Designing a minibinder for a bacterial CoA-binding protein

The target is a CoA-binding protein from Bdellovibrio bacteriovorus, or possibly one domain of it. The binding site is a surface of helices and loops, approached by a minibinder of 68 residues.

Target sequence: MKEKVAILGASKNPERYSYLALKMLQEYGHTVFPVNPGLNEIEGVPVTASLSDLQGIDTVTLYMNPKNLEPHVDKIIKLKPRRVIFNPGTESREIETALQNAGIETLEACTLVMLRTNQFEK

Starting binder: QRFRDILEEAENPEEAFEMFIPEFLEWAEENGLSDEEELRIAHAYMKEMRRYFARRAGEDDDDDDDYQ

Structure prediction before any mutation:
Amino acid sequence: MKEKVAILGASKNPERYSYLALKMLQEYGHTVFPVNPGLNEIEGVPVTASLSDLQGIDTVTLYMNPKNLEPHVDKIIKLKPRRVIFNPGTESREIETALQNAGIETLEACTLVMLRTNQFEK
Amino acid sequence: QRFRDILEEAENPEEAFEMFIPEFLEWAEENGLSDEEELRIAHAYMKEMRRYFARRAGEDDDDDDDYQ
């Protein structure tokens, strides 16, 4: 099942895995919404400044350390995605618990690995 | 051993990931890992890979673009 995926912490830097995640999610046929208040587009894909401007997102994949992630937690809860993926370096038990308490599935994984192993669409 | 060779040989993070994933999956199959174990262990390897390339690209380990 193809998903609508928001990348929180999207980047224009090809040396960052969030950049590769954008490309790979599109290669697998997903609709991707990169989020970064400092960018307008990444490789021709329009970038959204805030999660508050999105709706109907199935998965939020995190590429932002917990300190920088904290101000976005209420926006994630309001967005009500089906799940949130904590990629390497983004993990926080407190934030994960807050999302779970709001009824959102959380997963500590790597989006790229999930795609290559056919586990993203499970 | 194999993982360090990938880091030293790969020119960029994308190449490193593409070299890593088939080796990792072969190893995971040989060791009978569950899907949950597979994702968890890969997460740890990807964390090290991310940190390696952040250091190689600059001095700002804490200022990784993905973690602003």
């Amino acid at each position: 099942m193809k998903e609508k995926v928001a990348i929180l912490g999207a980047s224009k830097n090809p040396e960052r895995y969030s950049y590769l995640a954008l490309k790979m999610l599109q290669e697998y046929g997903h609709t991707v919404f990169p989020v970064n208040p400092g960018l307008n587009e990444i490789e021709g894909v329009p970038v959204t400044a805030s999660l508050s401007d999105l709706q109907g997102i199935d998965t939020v994949t995190l590429y932002m350390n917990p300190k920088n992630l904290e101000p976005h937690v209420d926006k994630i809860i309001k967005l009500k995605p089906r799940r949130v993926i904590f990629n390497p370096g983004t993990e926080s038990r407190e934030i994960e618990t807050a999302l779970q308490n709001a009824g959102i599935e959380t997963l500590e994984a790597c989006t790229l690995v999930m795609l290559r192993t056919n586990q993203f669409e499970k | 051993q194999r993982f360090r060779d990938i880091l030293e040989e790969a020119e960029n993070p994308e190449e490193a990931f593409e070299m890593f994933i088939p080796e990792f999956l072969e190893w995971a199959e040989e060791n009978g890992l569950s899907d949950e174990e597979e994702l968890r262990i890969a997460h740890a390897y990807m964390k090290e890979m991310r940190r390696y390339f952040a250091r190689r690209a600059g001095e700002d380990d804490d200022d990784d673009d993905d973690y602003q």

At the outset, the binder's second and third helices lie against the target's Tyr17, Pro88 and the stretch from Leu112 to Gln119, while its acidic tail reaches target Arg16, Tyr63 and Met64. The structures and every change in binding come from computation, and no measurement has confirmed them. Each design makes substitutions in the reference, the best binder so far.

Design 1. E14K: keep or toss, binding-wise? Prediction: either, as binding is about the same; the reference stays. Binder Glu14 rests on target Leu20 and forms a salt bridge with target Lys23. Lysine retains the packing but loses the bridge, and binder Phe17 loses touch with target Met24. The bridge seems to contribute little.

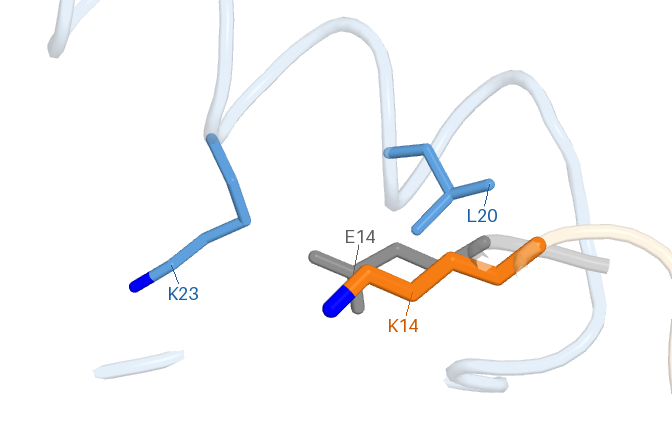
E14K beside target Leu20 and Lys23, with the old side chain gray, the new one orange and target residues blue. Here and below, any dashes link polar atoms that lie close in one sampled model; the text follows the consensus of the predictions, so the two can differ.

Design 2. Is binding better after E14D, F17P and R50Y, or not? Prediction: it is far worse, and the reference stays. No reliable bound structure emerges. In the reference, binder Phe17 lies against target Met24, Leu112, Val113 and Arg116, and binder Arg50 hydrogen-bonds to the backbone of target Pro88. Proline removes the aromatic ring and tends to break helices, making it a likely but unisolated cause.

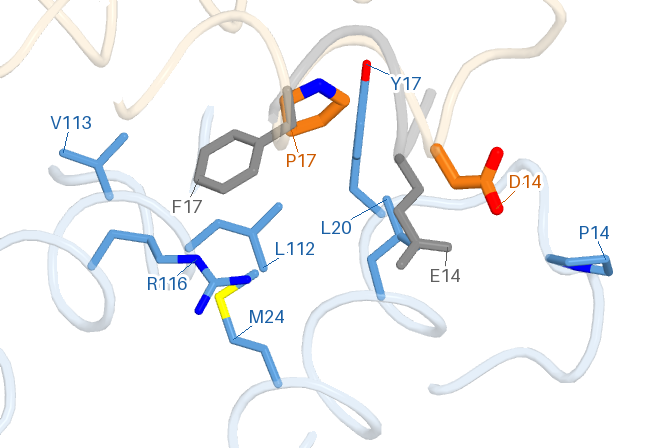
F17P and E14D with target Leu20, Met24, Leu112, Val113 and Arg116.

Design 3. How would binding shift if the binder took on F17Y, L39I and Y67N? Prediction: it would likely weaken, so the reference stays. The new binder tyrosine hydrogen-bonds to the backbone of target Leu112 but loses target Val113. Binder Ile39 trades target Met114 for Ala109, and binder Asn67 gives up tyrosine's packing on target Tyr63 and Met64. Lost nonpolar contact may outweigh the new bond.

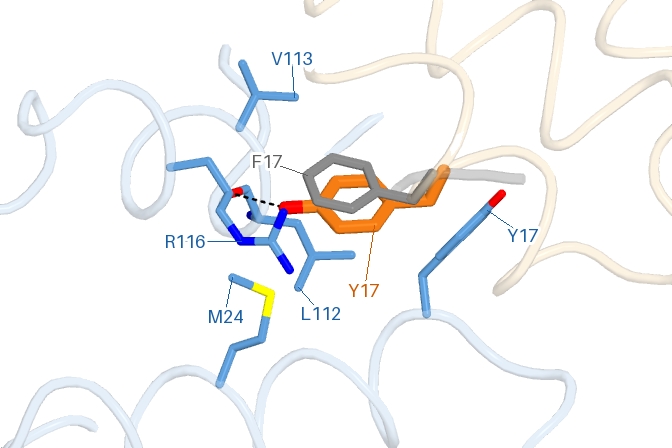
F17Y with target Met24, Leu112, Val113 and Arg116.

Design 4. Y67F: keep or toss? Prediction: toss; binding worsens greatly, with no dependable pose. Binder Tyr67 lies on target Tyr63 and Met64, and phenylalanine lacks only its hydroxyl. That hydroxyl has no evident hydrogen bond to the target, so the contacts do not explain the loss.

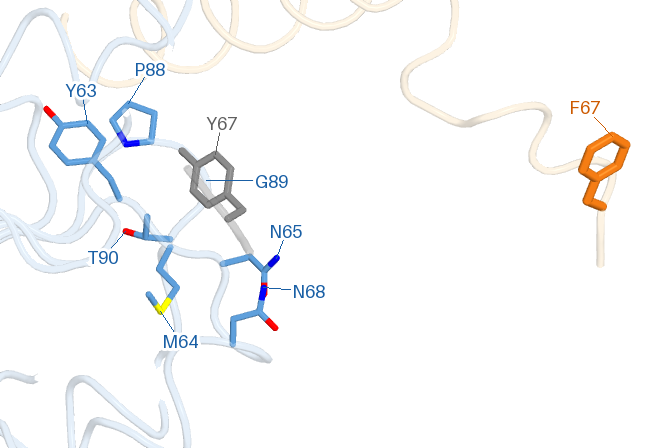
Y67F, laid onto the reference pose, near target Tyr63, Met64 and Asn65.

Design 5. Is binding better after E38D? Prediction: no, it is worse, and the reference stays. Binder Glu38, in the third helix, hydrogen-bonds to target Gln119, which the shorter aspartate hardly reaches. A charge left without its partner, on a residue that suits helices poorly, may account for the decline.

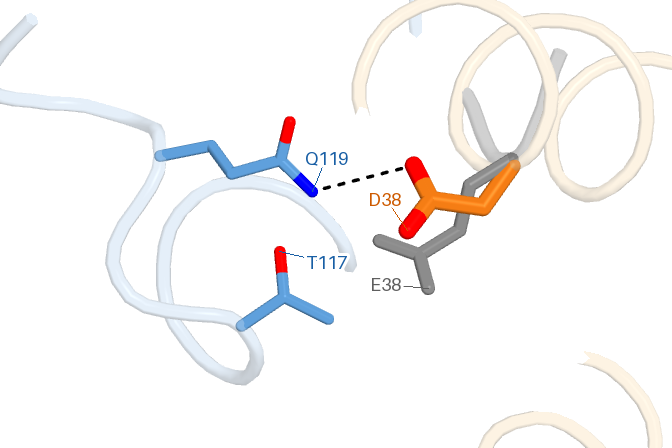
E38D beside target Thr117 and Gln119.

Design 6. How would binding shift with A42V? Prediction: it would probably weaken sharply, so the reference stays. Binder Ala42 sits against target Val113, whereas the valine design finds no convincing pose. The fit is probably too close for a branched side chain.

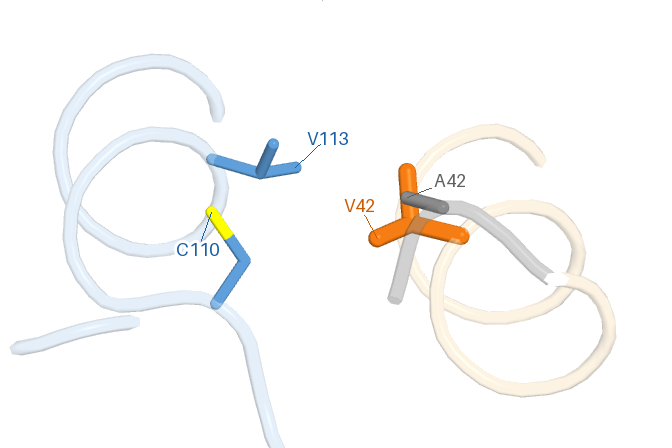
A42V beside target Cys110 and Val113.

Design 7. A54L: keep or toss? Prediction: keep; binding improves, and this becomes the reference. Binder Ala54, in the third helix, has no lasting target contact. Leucine reaches target Arg16, whose long side chain offers carbon surface as well as charge. Binder Met46 also gains target Val113, and binder Asp64 gains target Met64 and Asn65. The longer reach plausibly steadies this end of the interface.

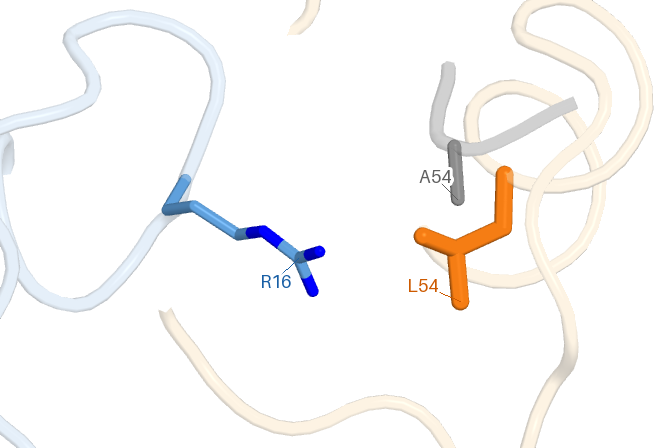
A54L beside target Arg16.

Design 8. Is binding better after L39T, M49V and D65Y? Prediction: no, it is worse, and the reference stays. Binder Thr39 hydrogen-bonds to target Gln119 but loses target Met114, while binder Val49 still touches target Tyr17. Binder Tyr65 abandons aspartate's salt bridge with target Arg16 for packing on target Gly9, Asn36 and Met64. The new contacts apparently do not repay the losses.

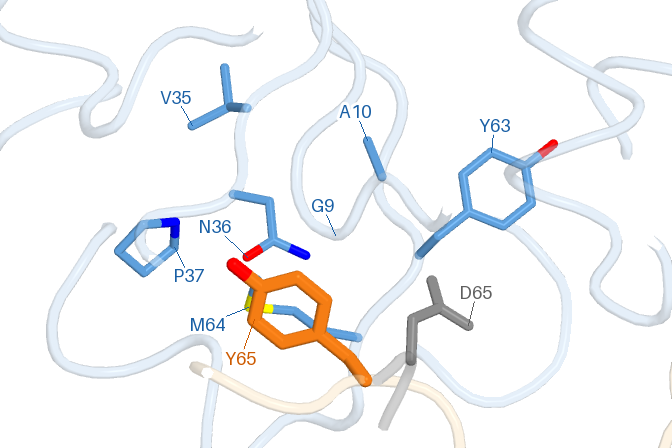
D65Y with target Gly9, Asn36 and Met64.

Design 9. How would binding shift with E14W, L39N and D65G? Prediction: it would likely weaken greatly, so the reference stays. Binder Trp14 keeps target Leu20 without the bridge to Lys23. Binder Asn39 replaces leucine's packing with a hydrogen bond to target Gln119, and binder Gly65 only grazes target Arg16. As in design 8, the leucine and aspartate go together, so their contributions cannot be separated.

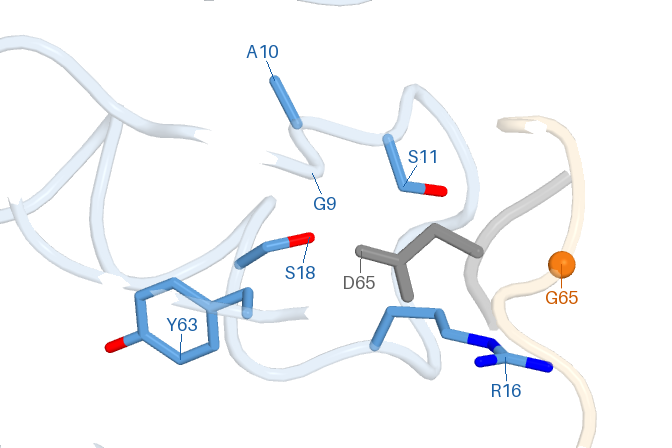
D65G with target Ser11 and Arg16.

Design 10. E59I: keep or toss? Prediction: either; binding barely changes, and the reference stays. Binder Glu59, in the tail, forms a salt bridge with target Arg16, whereas isoleucine leans on target Glu15. The new packing may offset the bridge, or binder Asp65 may already satisfy the arginine.

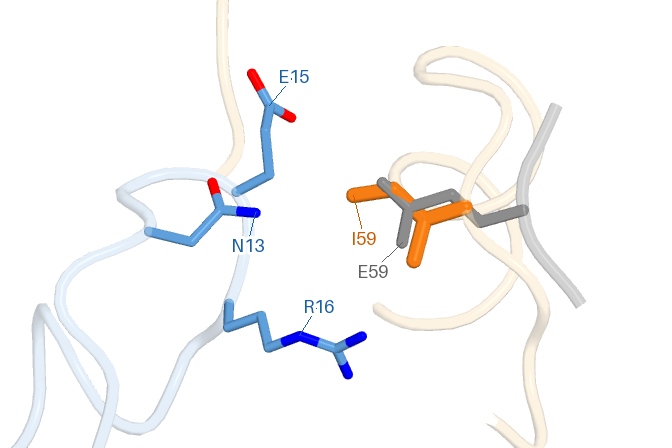
E59I with target Asn13, Glu15 and Arg16.

Design 11. Is binding better after E18P? Prediction: no, it is much worse, and the reference stays. Binder Glu18 pairs with target Arg116, while proline makes no stable contact. Hydrogen bonds also vanish from binder Pro13, His43 and Asp62 to target Tyr17, Phe86 and Asn65, respectively. Helix distortion probably compounds the lost salt bridge.

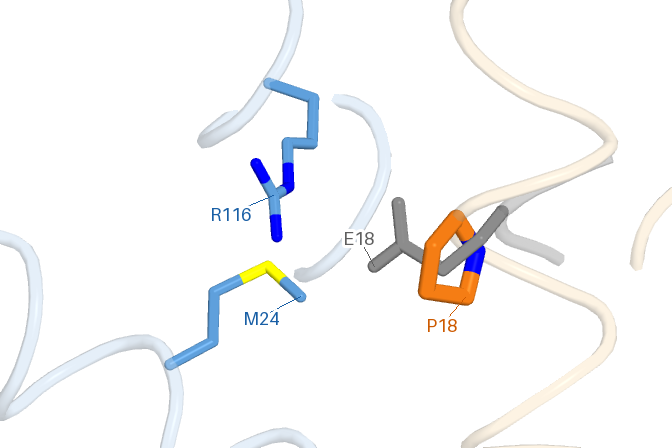
E18P with target Met24 and Arg116.

Design 12. How would binding shift with F17H, M46S and L54I? Prediction: it would probably fall steeply, so the reference stays. No trustworthy complex forms. In the reference, binder Met46 covers target Tyr17, Cys110 and Val113, binder Phe17 covers the adjoining nonpolar patch, and binder Leu54 meets target Arg16. Smaller, polar histidine and serine likely suit these surfaces poorly, though no substitution is tested alone.

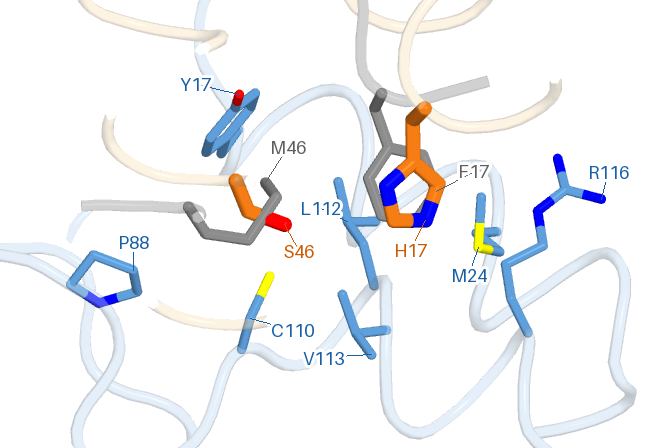
F17H and M46S with target Tyr17, Met24, Cys110 and Val113.

Design 13. H43F: keep or toss? Prediction: either; binding is essentially unaffected, and the reference stays. Binder His43 hydrogen-bonds to target Glu91 and the backbone of target Phe86. Phenylalanine cannot, but it retains the packing on target Pro88, Glu91, Glu108 and Ala109 and adds Asn87. A ring that fills this space seems sufficient.

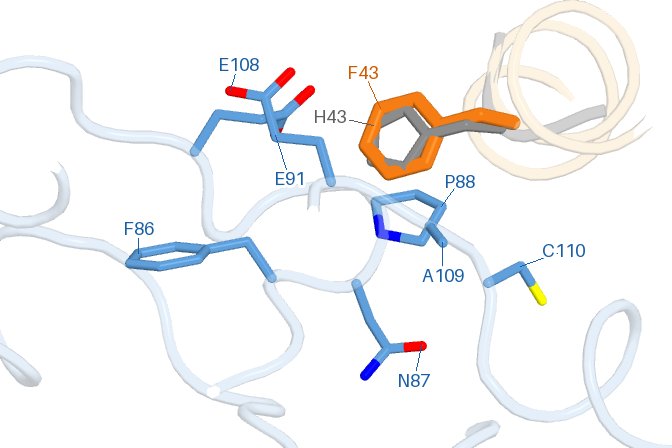
H43F among target Phe86, Asn87, Pro88, Glu91 and Ala109.

Design 14. Is binding better after Q1M, D35K and D66F? Prediction: better, yes, and all three enter the reference. Binder position 1 stays clear of the target. Binder Lys35 still touches target Gln119 but lacks aspartate's salt bridge with target Lys122. Binder Phe66 replaces a backbone hydrogen bond to target Asn36 with packing on target Asn36, Pro37, Met64 and His72. Burying this ring is a plausible, though unisolated, source of the gain.

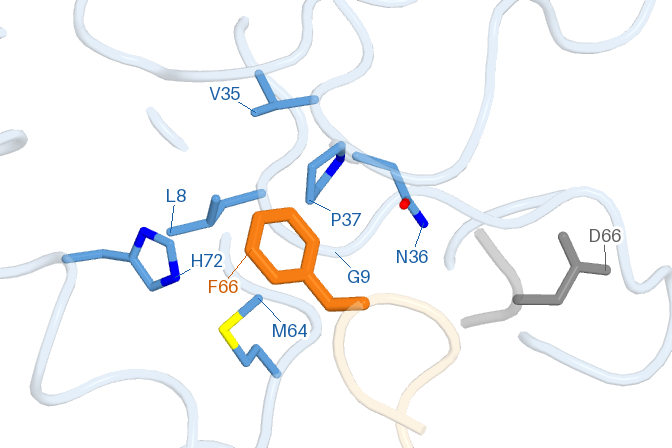
D66F, with the old binder laid onto the new pose, among target Asn36, Pro37, Met64 and His72.

Design 15. How would binding shift with E23W, E38I and D61E? Prediction: it would probably strengthen, and this becomes the reference. Binder positions 23 and 61 have no persistent target contact before or after. Binder Ile38 loses the hydrogen bond to target Gln119 and only brushes it and Thr117, so that bond appears dispensable here. Binder Phe66 gains target Gly9, while binder Ile21 loses target Val113. These contacts do not explain the improvement.

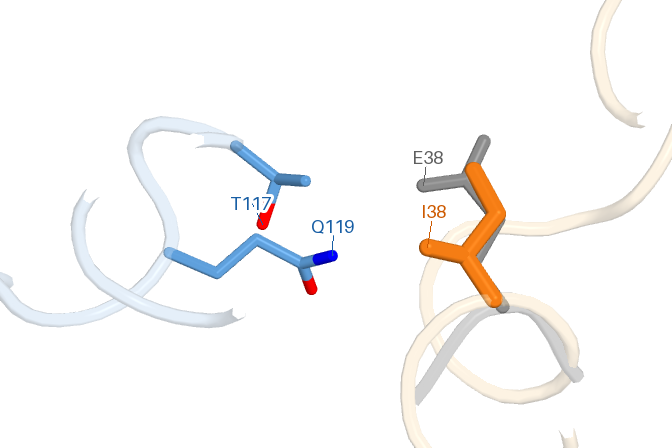
E38I beside target Thr117 and Gln119.

Design 16. E14L, E18R and K47M: keep or toss? Prediction: toss; binding worsens greatly. Binder Leu14 keeps target Leu20 but loses Lys23, and binder Met47 keeps target Pro88 and adds Gly89. Binder Arg18 cannot pair with the like-charged target Arg116, and binder Phe17 slips off target Val113. Together with design 11, this suggests that the acid at position 18 matters.

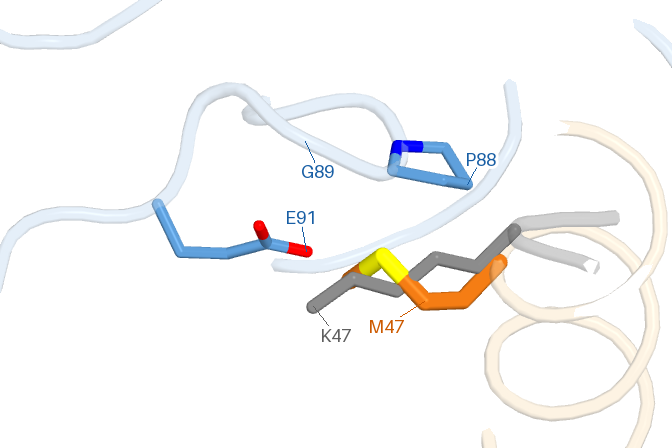
K47M with target Pro88, Gly89 and Glu91.

The best overall is design 15, carrying Q1M, E23W, D35K, E38I, A54L, D61E and D66F. It has a confidently modelled interface and is predicted to bind far better than the starting binder.

Final binder: MRFRDILEEAENPEEAFEMFIPWFLEWAEENGLSKEEILRIAHAYMKEMRRYFLRRAGEDEDDDDFYQ

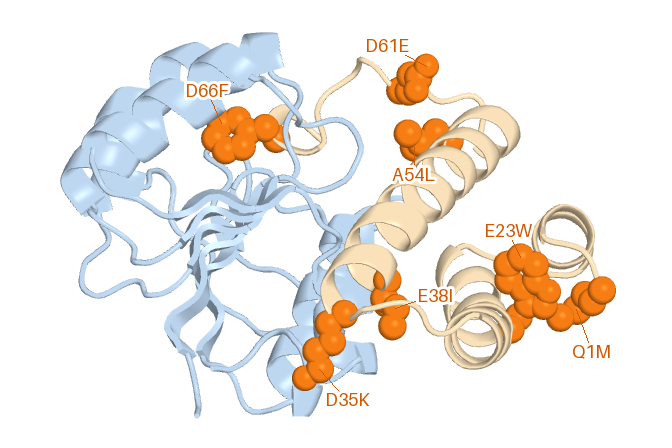
The final complex, with the target pale blue, the binder pale orange and side chains that differ from the start shown as orange spheres.

For this target, the predictions favor a nonpolar core with a small alanine at binder position 42, against target Val113. Around it they favor binder Phe17, Leu39 and Met46, although these are changed only in combinations. Binder position 43 accepts either histidine or phenylalanine beside target Pro88.

They also favor an acid at binder position 18 facing target Arg116, and leucine at 54 against target Arg16. Less certainly, the tail benefits from aspartate at 65, paired with that same Arg16, and phenylalanine at 66 near target Pro37, Met64 and His72. Binder Tyr67 is best left alone, even though it has no steady target contact in the final complex. The salt bridges from binder positions 14 and 59 each appear expendable.

The changes to avoid are proline in the second helix, extra bulk at 42, aspartate at 38, and probably a positive charge at 18 or polar replacements in the core.